The starting design is an antibody Fv set against a bacterial carrier domain-containing protein, of which the sequence here may be a single domain. Its CDR-H3 runs along a short strand of the target, with CDR-H1 at one end and the light chain at the other. All structures and binding outcomes here are model predictions, and none has been measured.

Target sequence: MTEILLKIINEILDRNGKESLQTLDVQLSLRNDLGFDSLDLAVLTVKIEDQFGIDIFQNGIVDKVYEIINVVSRSE

Starting design: VH: QVQLVQSGAEVKETGESLNISCKVSGNDVYGSQISWVRQMPGNGLEWMGRIDFEDSKINYRPSFQGHVTISADKSTSTAYLQWRSLKASDTAMYYCARGQELITPLGGTVYIIDIWGQGTMVTVSS VL: EIVMTQSPLTLPVTPGAPASISCRSSQSVVNSNGNNLLDWYLQKPGQSPQLLIYLASLRYSGVPDRFSGSGSGTDFTLKISRVEAEDVGVYYCMQDLKLADFGQGTRLEIK

Residues are numbered sequentially along each chain, not by an antibody scheme. The target strand spans T23 to D25. The backbones of heavy E101 and I103 hydrogen-bond with those of target V26 and L24, and the I103 side chain nestles among target T2, L24, V26 and I69. Heavy Q100 hydrogen-bonds to target D25, which also has the like charge of heavy D114 nearby. In CDR-H1, heavy N27, D28 and Y30 together reach target Q27, K64, Y66 and N70. Light Y54 and L58 meet target T23 and Q22, respectively. Each variant is built on and compared with the template, the best design so far, which is initially the starting design.

Swapping E to L at heavy position 101 leaves predicted binding about the same. Both residues lie against target V26 and share a backbone hydrogen bond with it. Leucine suits a valine neighbor chemically, but brings no evident benefit on this template.

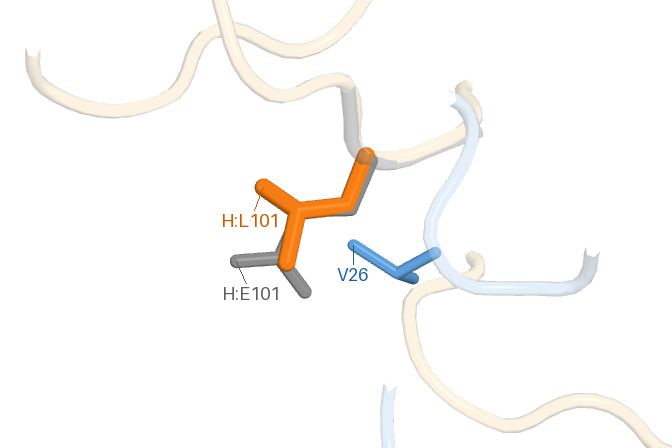
Heavy E101L beside target V26, with the old side chain in gray, the new one in orange and target residues in blue. These views use one predicted model apiece and draw its polar contacts as dashes; the discussion ignores those that don't recur across predictions.

A variant with S to Y at heavy position 32 is predicted to bind worse. Neither side chain holds a steady contact with the target. Heavy D28 loses a hydrogen bond to target Q27, while heavy D114 no longer sits near target D25. The bulky ring may unsettle CDR-H1 in this setting without finding a partner of its own.

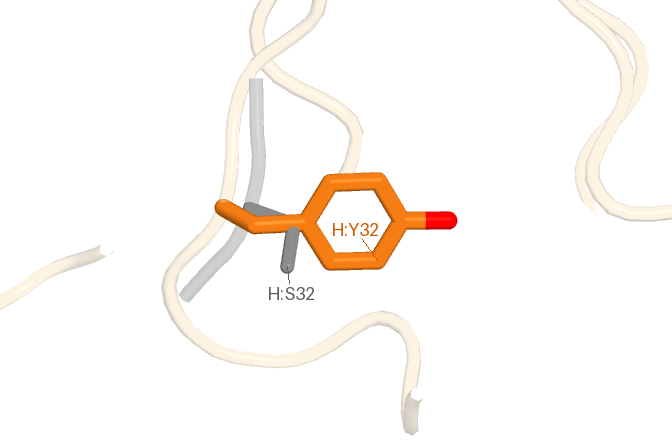
Heavy S32Y, with no target residue close enough to be drawn.

With L to I at light position 55, predicted binding is essentially unchanged. This CDR-L2 residue only grazes target T23 in either form, so rebranching its side chain probably alters little.

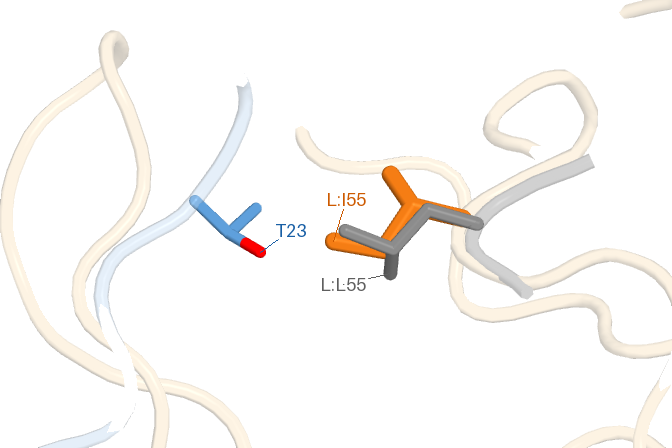
Light L55I next to target T23.

Changing Q to N at heavy position 100 makes no real difference to predicted binding. The shorter amide no longer rests against target D25 but still hydrogen-bonds to it, which may be enough to stand in for glutamine.

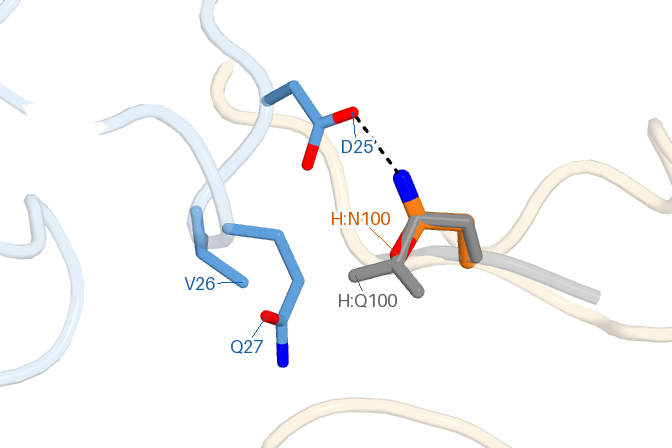
Heavy Q100N with target D25, V26 and Q27.

For L to Y at heavy position 102, the prediction is again level with the template. Leucine covers target T23 and D25, whereas tyrosine covers L24 and D25. Heavy I103 gains contact with target L6, but heavy Q100 lets go of D25, and these changes may offset each other.

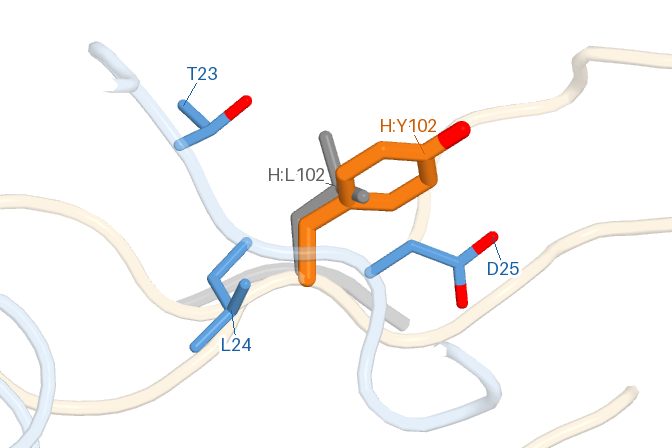
Heavy L102Y alongside target T23, L24 and D25.

Combining Q to K at heavy position 100 with P to V at heavy position 105 gives a variant that is predicted to bind better. Lysine replaces a neutral hydrogen bond to target D25 with a salt bridge. Valine keeps proline's contact with target L6, adds one with Q22 and forms a backbone hydrogen bond with Q22, extending the pairing along the strand. Heavy L102 also reaches target L24, although heavy N27 and D28 each lose a hydrogen bond to Q27 and heavy I103 leaves V26. Either swap could account for the gain, and both are carried into the new template.

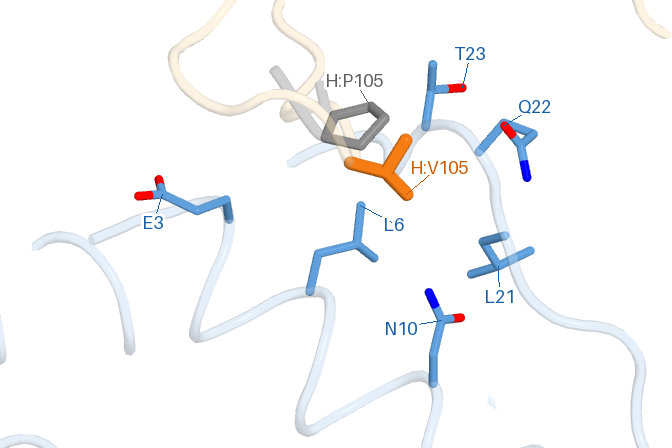
Heavy P105V among target E3, L6, N10, L21, Q22 and T23.

Reverting V to P at heavy position 105 yields a design predicted to bind worse. Proline still touches target L6 and Q22, but the backbone hydrogen bond disappears. Heavy L102 comes off target L24, while heavy I103 picks up V26 and I69. Since heavy K100 is retained, this variant shows that valine contributes in its own right, probably because it has the backbone NH that proline lacks.

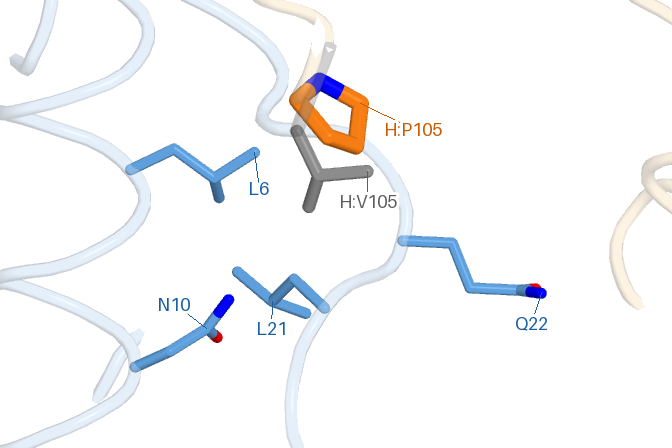
Heavy V105P with target L6, N10, L21 and Q22.

When the swap is L to G at heavy position 106, the variant is predicted to bind far worse. Both residues merely brush target E3, so the contacts do not explain the drop. Glycine may make CDR-H3 too flexible, or remove internal support for its shape.

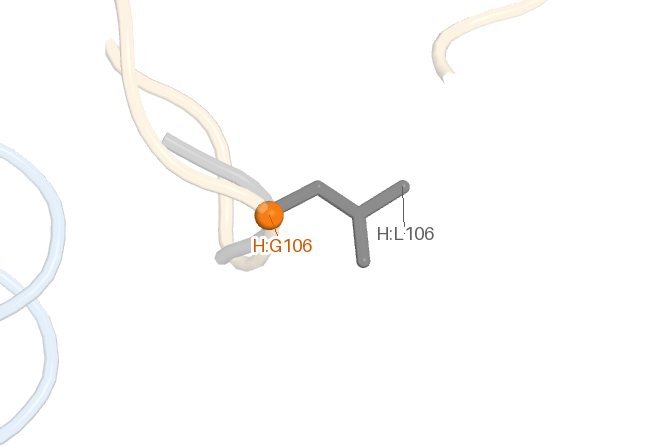
Heavy L106G, shown without target residues because none is near enough.

Together, L to N at heavy position 102 and Y to S at light position 54 leave predicted binding roughly where it was. Asparagine covers target T23, L24 and D25 as leucine does, and adds a hydrogen bond to the D25 backbone. Serine gives up the tyrosine's hydrogen bond to T23 and has no steady contact. Heavy Y30 gains contact with target V26 but loses its bond to N70, and heavy K100 sits less snugly on D25 while keeping the salt bridge. Both swaps may be harmless, or one may compensate for the other.

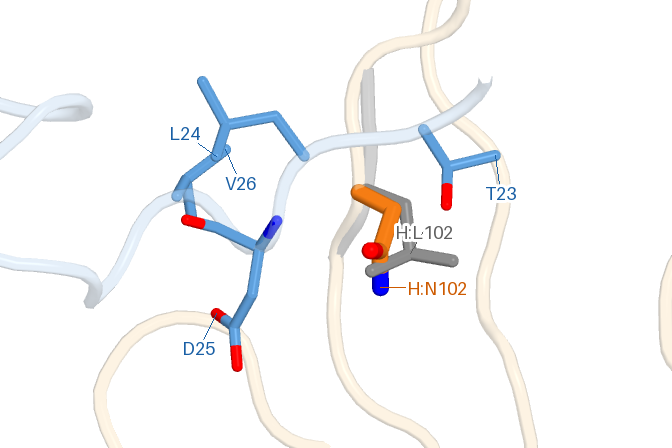
Heavy L102N against target T23, L24, D25 and V26.

The pair V to I at heavy position 29 and I to V at heavy position 103 is predicted to bind much worse. Position 29 stays at the fringe of target Q27. The shorter V103 keeps target T2, L6 and the backbone bond to L24, but no longer rests against L24, and neither does heavy L102. New hydrogen bonds from heavy D28 and S32 to target Q27 do not rescue the variant. Underfilling the hydrophobic patch is a plausible cause, though a cost from heavy I29 cannot be excluded.

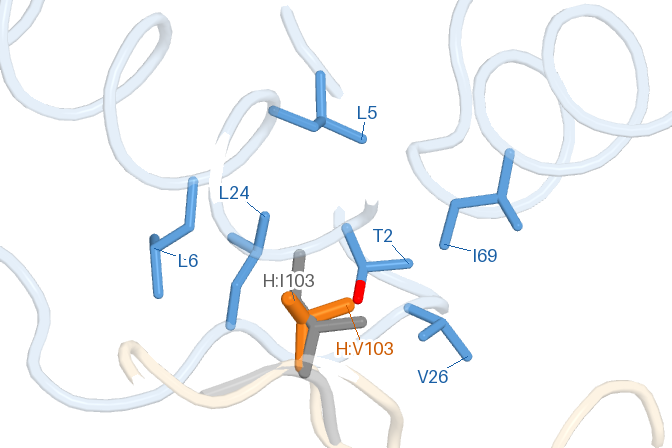
Heavy I103V amid target T2, L5, L6, L24, V26 and I69.

Little changes in predicted binding with Y to W at heavy position 30 and E to D at heavy position 101. Tryptophan keeps the backbone bond to target Q27 and the contact with Y66, but drops the hydrogen bond to N70. Aspartate keeps the backbone bond with target V26 but no longer lies against it. Neither lost contact appears essential, although the swaps are not tested separately.

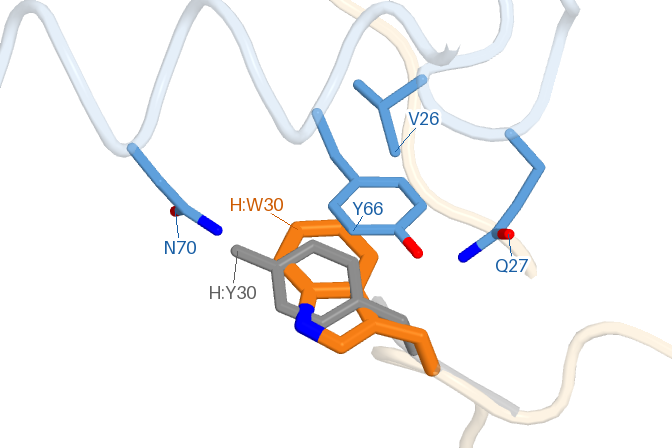
Heavy Y30W near target V26, Q27, Y66 and N70.

Tried on the template containing heavy K100 and V105, E to L at heavy position 101 is predicted to bind better, and leucine is carried forward. Both residues again touch target V26 and pair with its backbone. A nonpolar side chain may suit V26 better than a carboxylate once the neighboring residues have changed, but the contacts do not reveal why the same swap was neutral earlier.

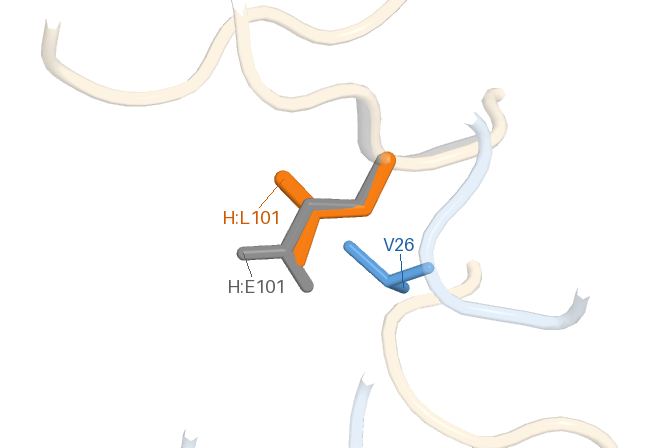
Heavy E101L next to target V26.

On this updated template, S to Y at heavy position 32 gives a variant predicted to bind better, and it becomes the template. Serine has no steady contact, but tyrosine now leans on target Q27. Heavy D28 also regains its backbone hydrogen bond to Q27 and forms a salt bridge with target K64. The contrast with the earlier attempt suggests that the ring helps only when the surrounding loops let it reach Q27.

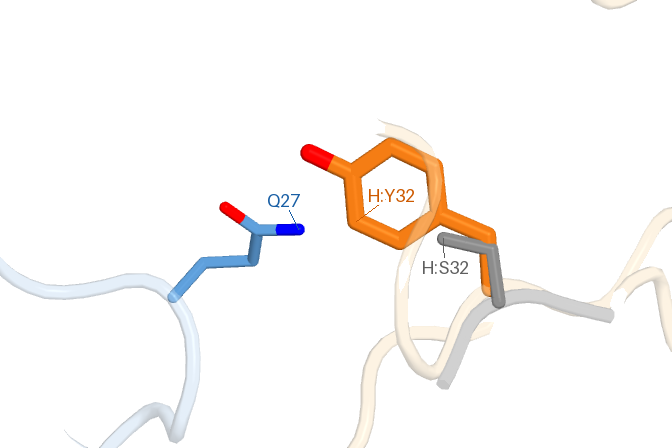
Heavy S32Y beside target Q27.

A variant carrying V to P at heavy position 105 and L to F at light position 58 is predicted to bind far worse. Proline keeps target L6 but loses both the contact and the backbone bond with Q22. Phenylalanine spreads from target Q22 onto T23. Heavy Y30, Y32 and L102 lose their links to target N70, Q27 and L24, respectively, while heavy I103 gains V26 and I69. The result agrees with the earlier cost of proline, but the share due to phenylalanine is unknown.

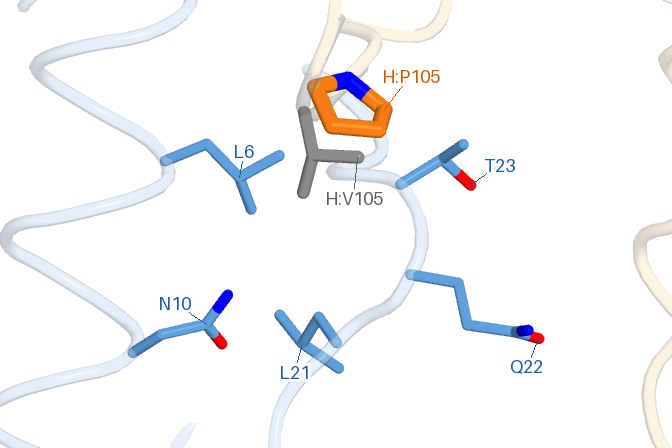
Heavy V105P with target L6, N10, L21, Q22 and T23.

With D to V at heavy position 28, the design is predicted to bind worse. Aspartate hydrogen-bonds to target Q27 and Y66, rests against Y66 and forms the salt bridge with K64. Valine only skims Q27, and heavy Y32 loses its contact there too. A nonpolar side chain cannot replace these polar links, which probably help hold CDR-H1 in place.

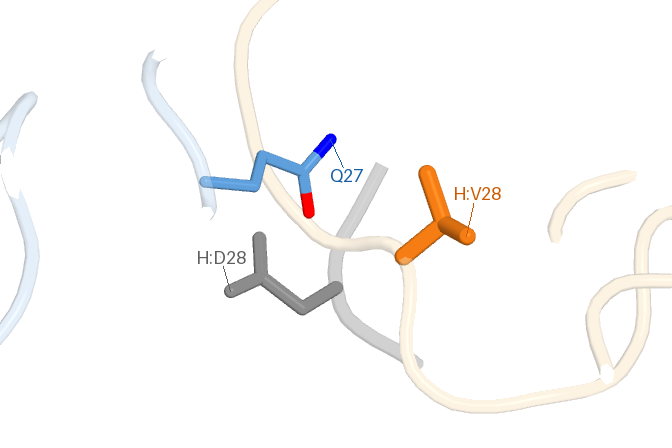
Heavy D28V near target Q27, with the old binder overlaid on the new pose.

The best design carries Y32, K100, L101 and V105, all in the heavy chain. It is predicted to bind far better than the starting design, and its interface is modelled with confidence.

Final design: VH: QVQLVQSGAEVKETGESLNISCKVSGNDVYGYQISWVRQMPGNGLEWMGRIDFEDSKINYRPSFQGHVTISADKSTSTAYLQWRSLKASDTAMYYCARGKLLITVLGGTVYIIDIWGQGTMVTVSS VL: EIVMTQSPLTLPVTPGAPASISCRSSQSVVNSNGNNLLDWYLQKPGQSPQLLIYLASLRYSGVPDRFSGSGSGTDFTLKISRVEAEDVGVYYCMQDLKLADFGQGTRLEIK

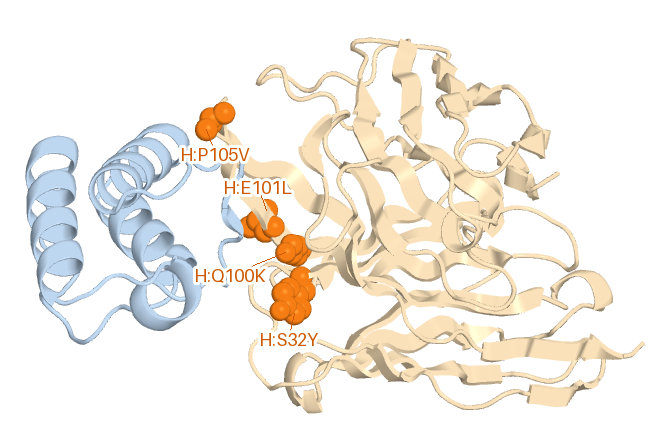
The whole final complex, with the target in pale blue, the binder in pale orange and side chains that differ from the start as orange spheres.

For this target, the predictions favor a CDR-H3 whose backbone pairs with target V26, L24 and Q22 through heavy positions 101, 103 and 105. The preferred side chains there are hydrophobic: leucine against V26, isoleucine against T2, L6 and L24, and valine against L6 and Q22. Heavy position 102 is more tolerant. Lysine at heavy position 100 complements target D25, though its separate benefit is not established. In CDR-H1, the favored residues are aspartate at 28 facing target K64, Q27 and Y66, an aromatic at 30 against Y66, and tyrosine at 32 on Q27. Heavy L101 and Y32 help only after other changes are in place, so unpromising swaps can merit another test. The predictions argue against proline at heavy 105, glycine at heavy 106, valine at heavy 28 and, with less certainty, a shorter side chain at heavy 103.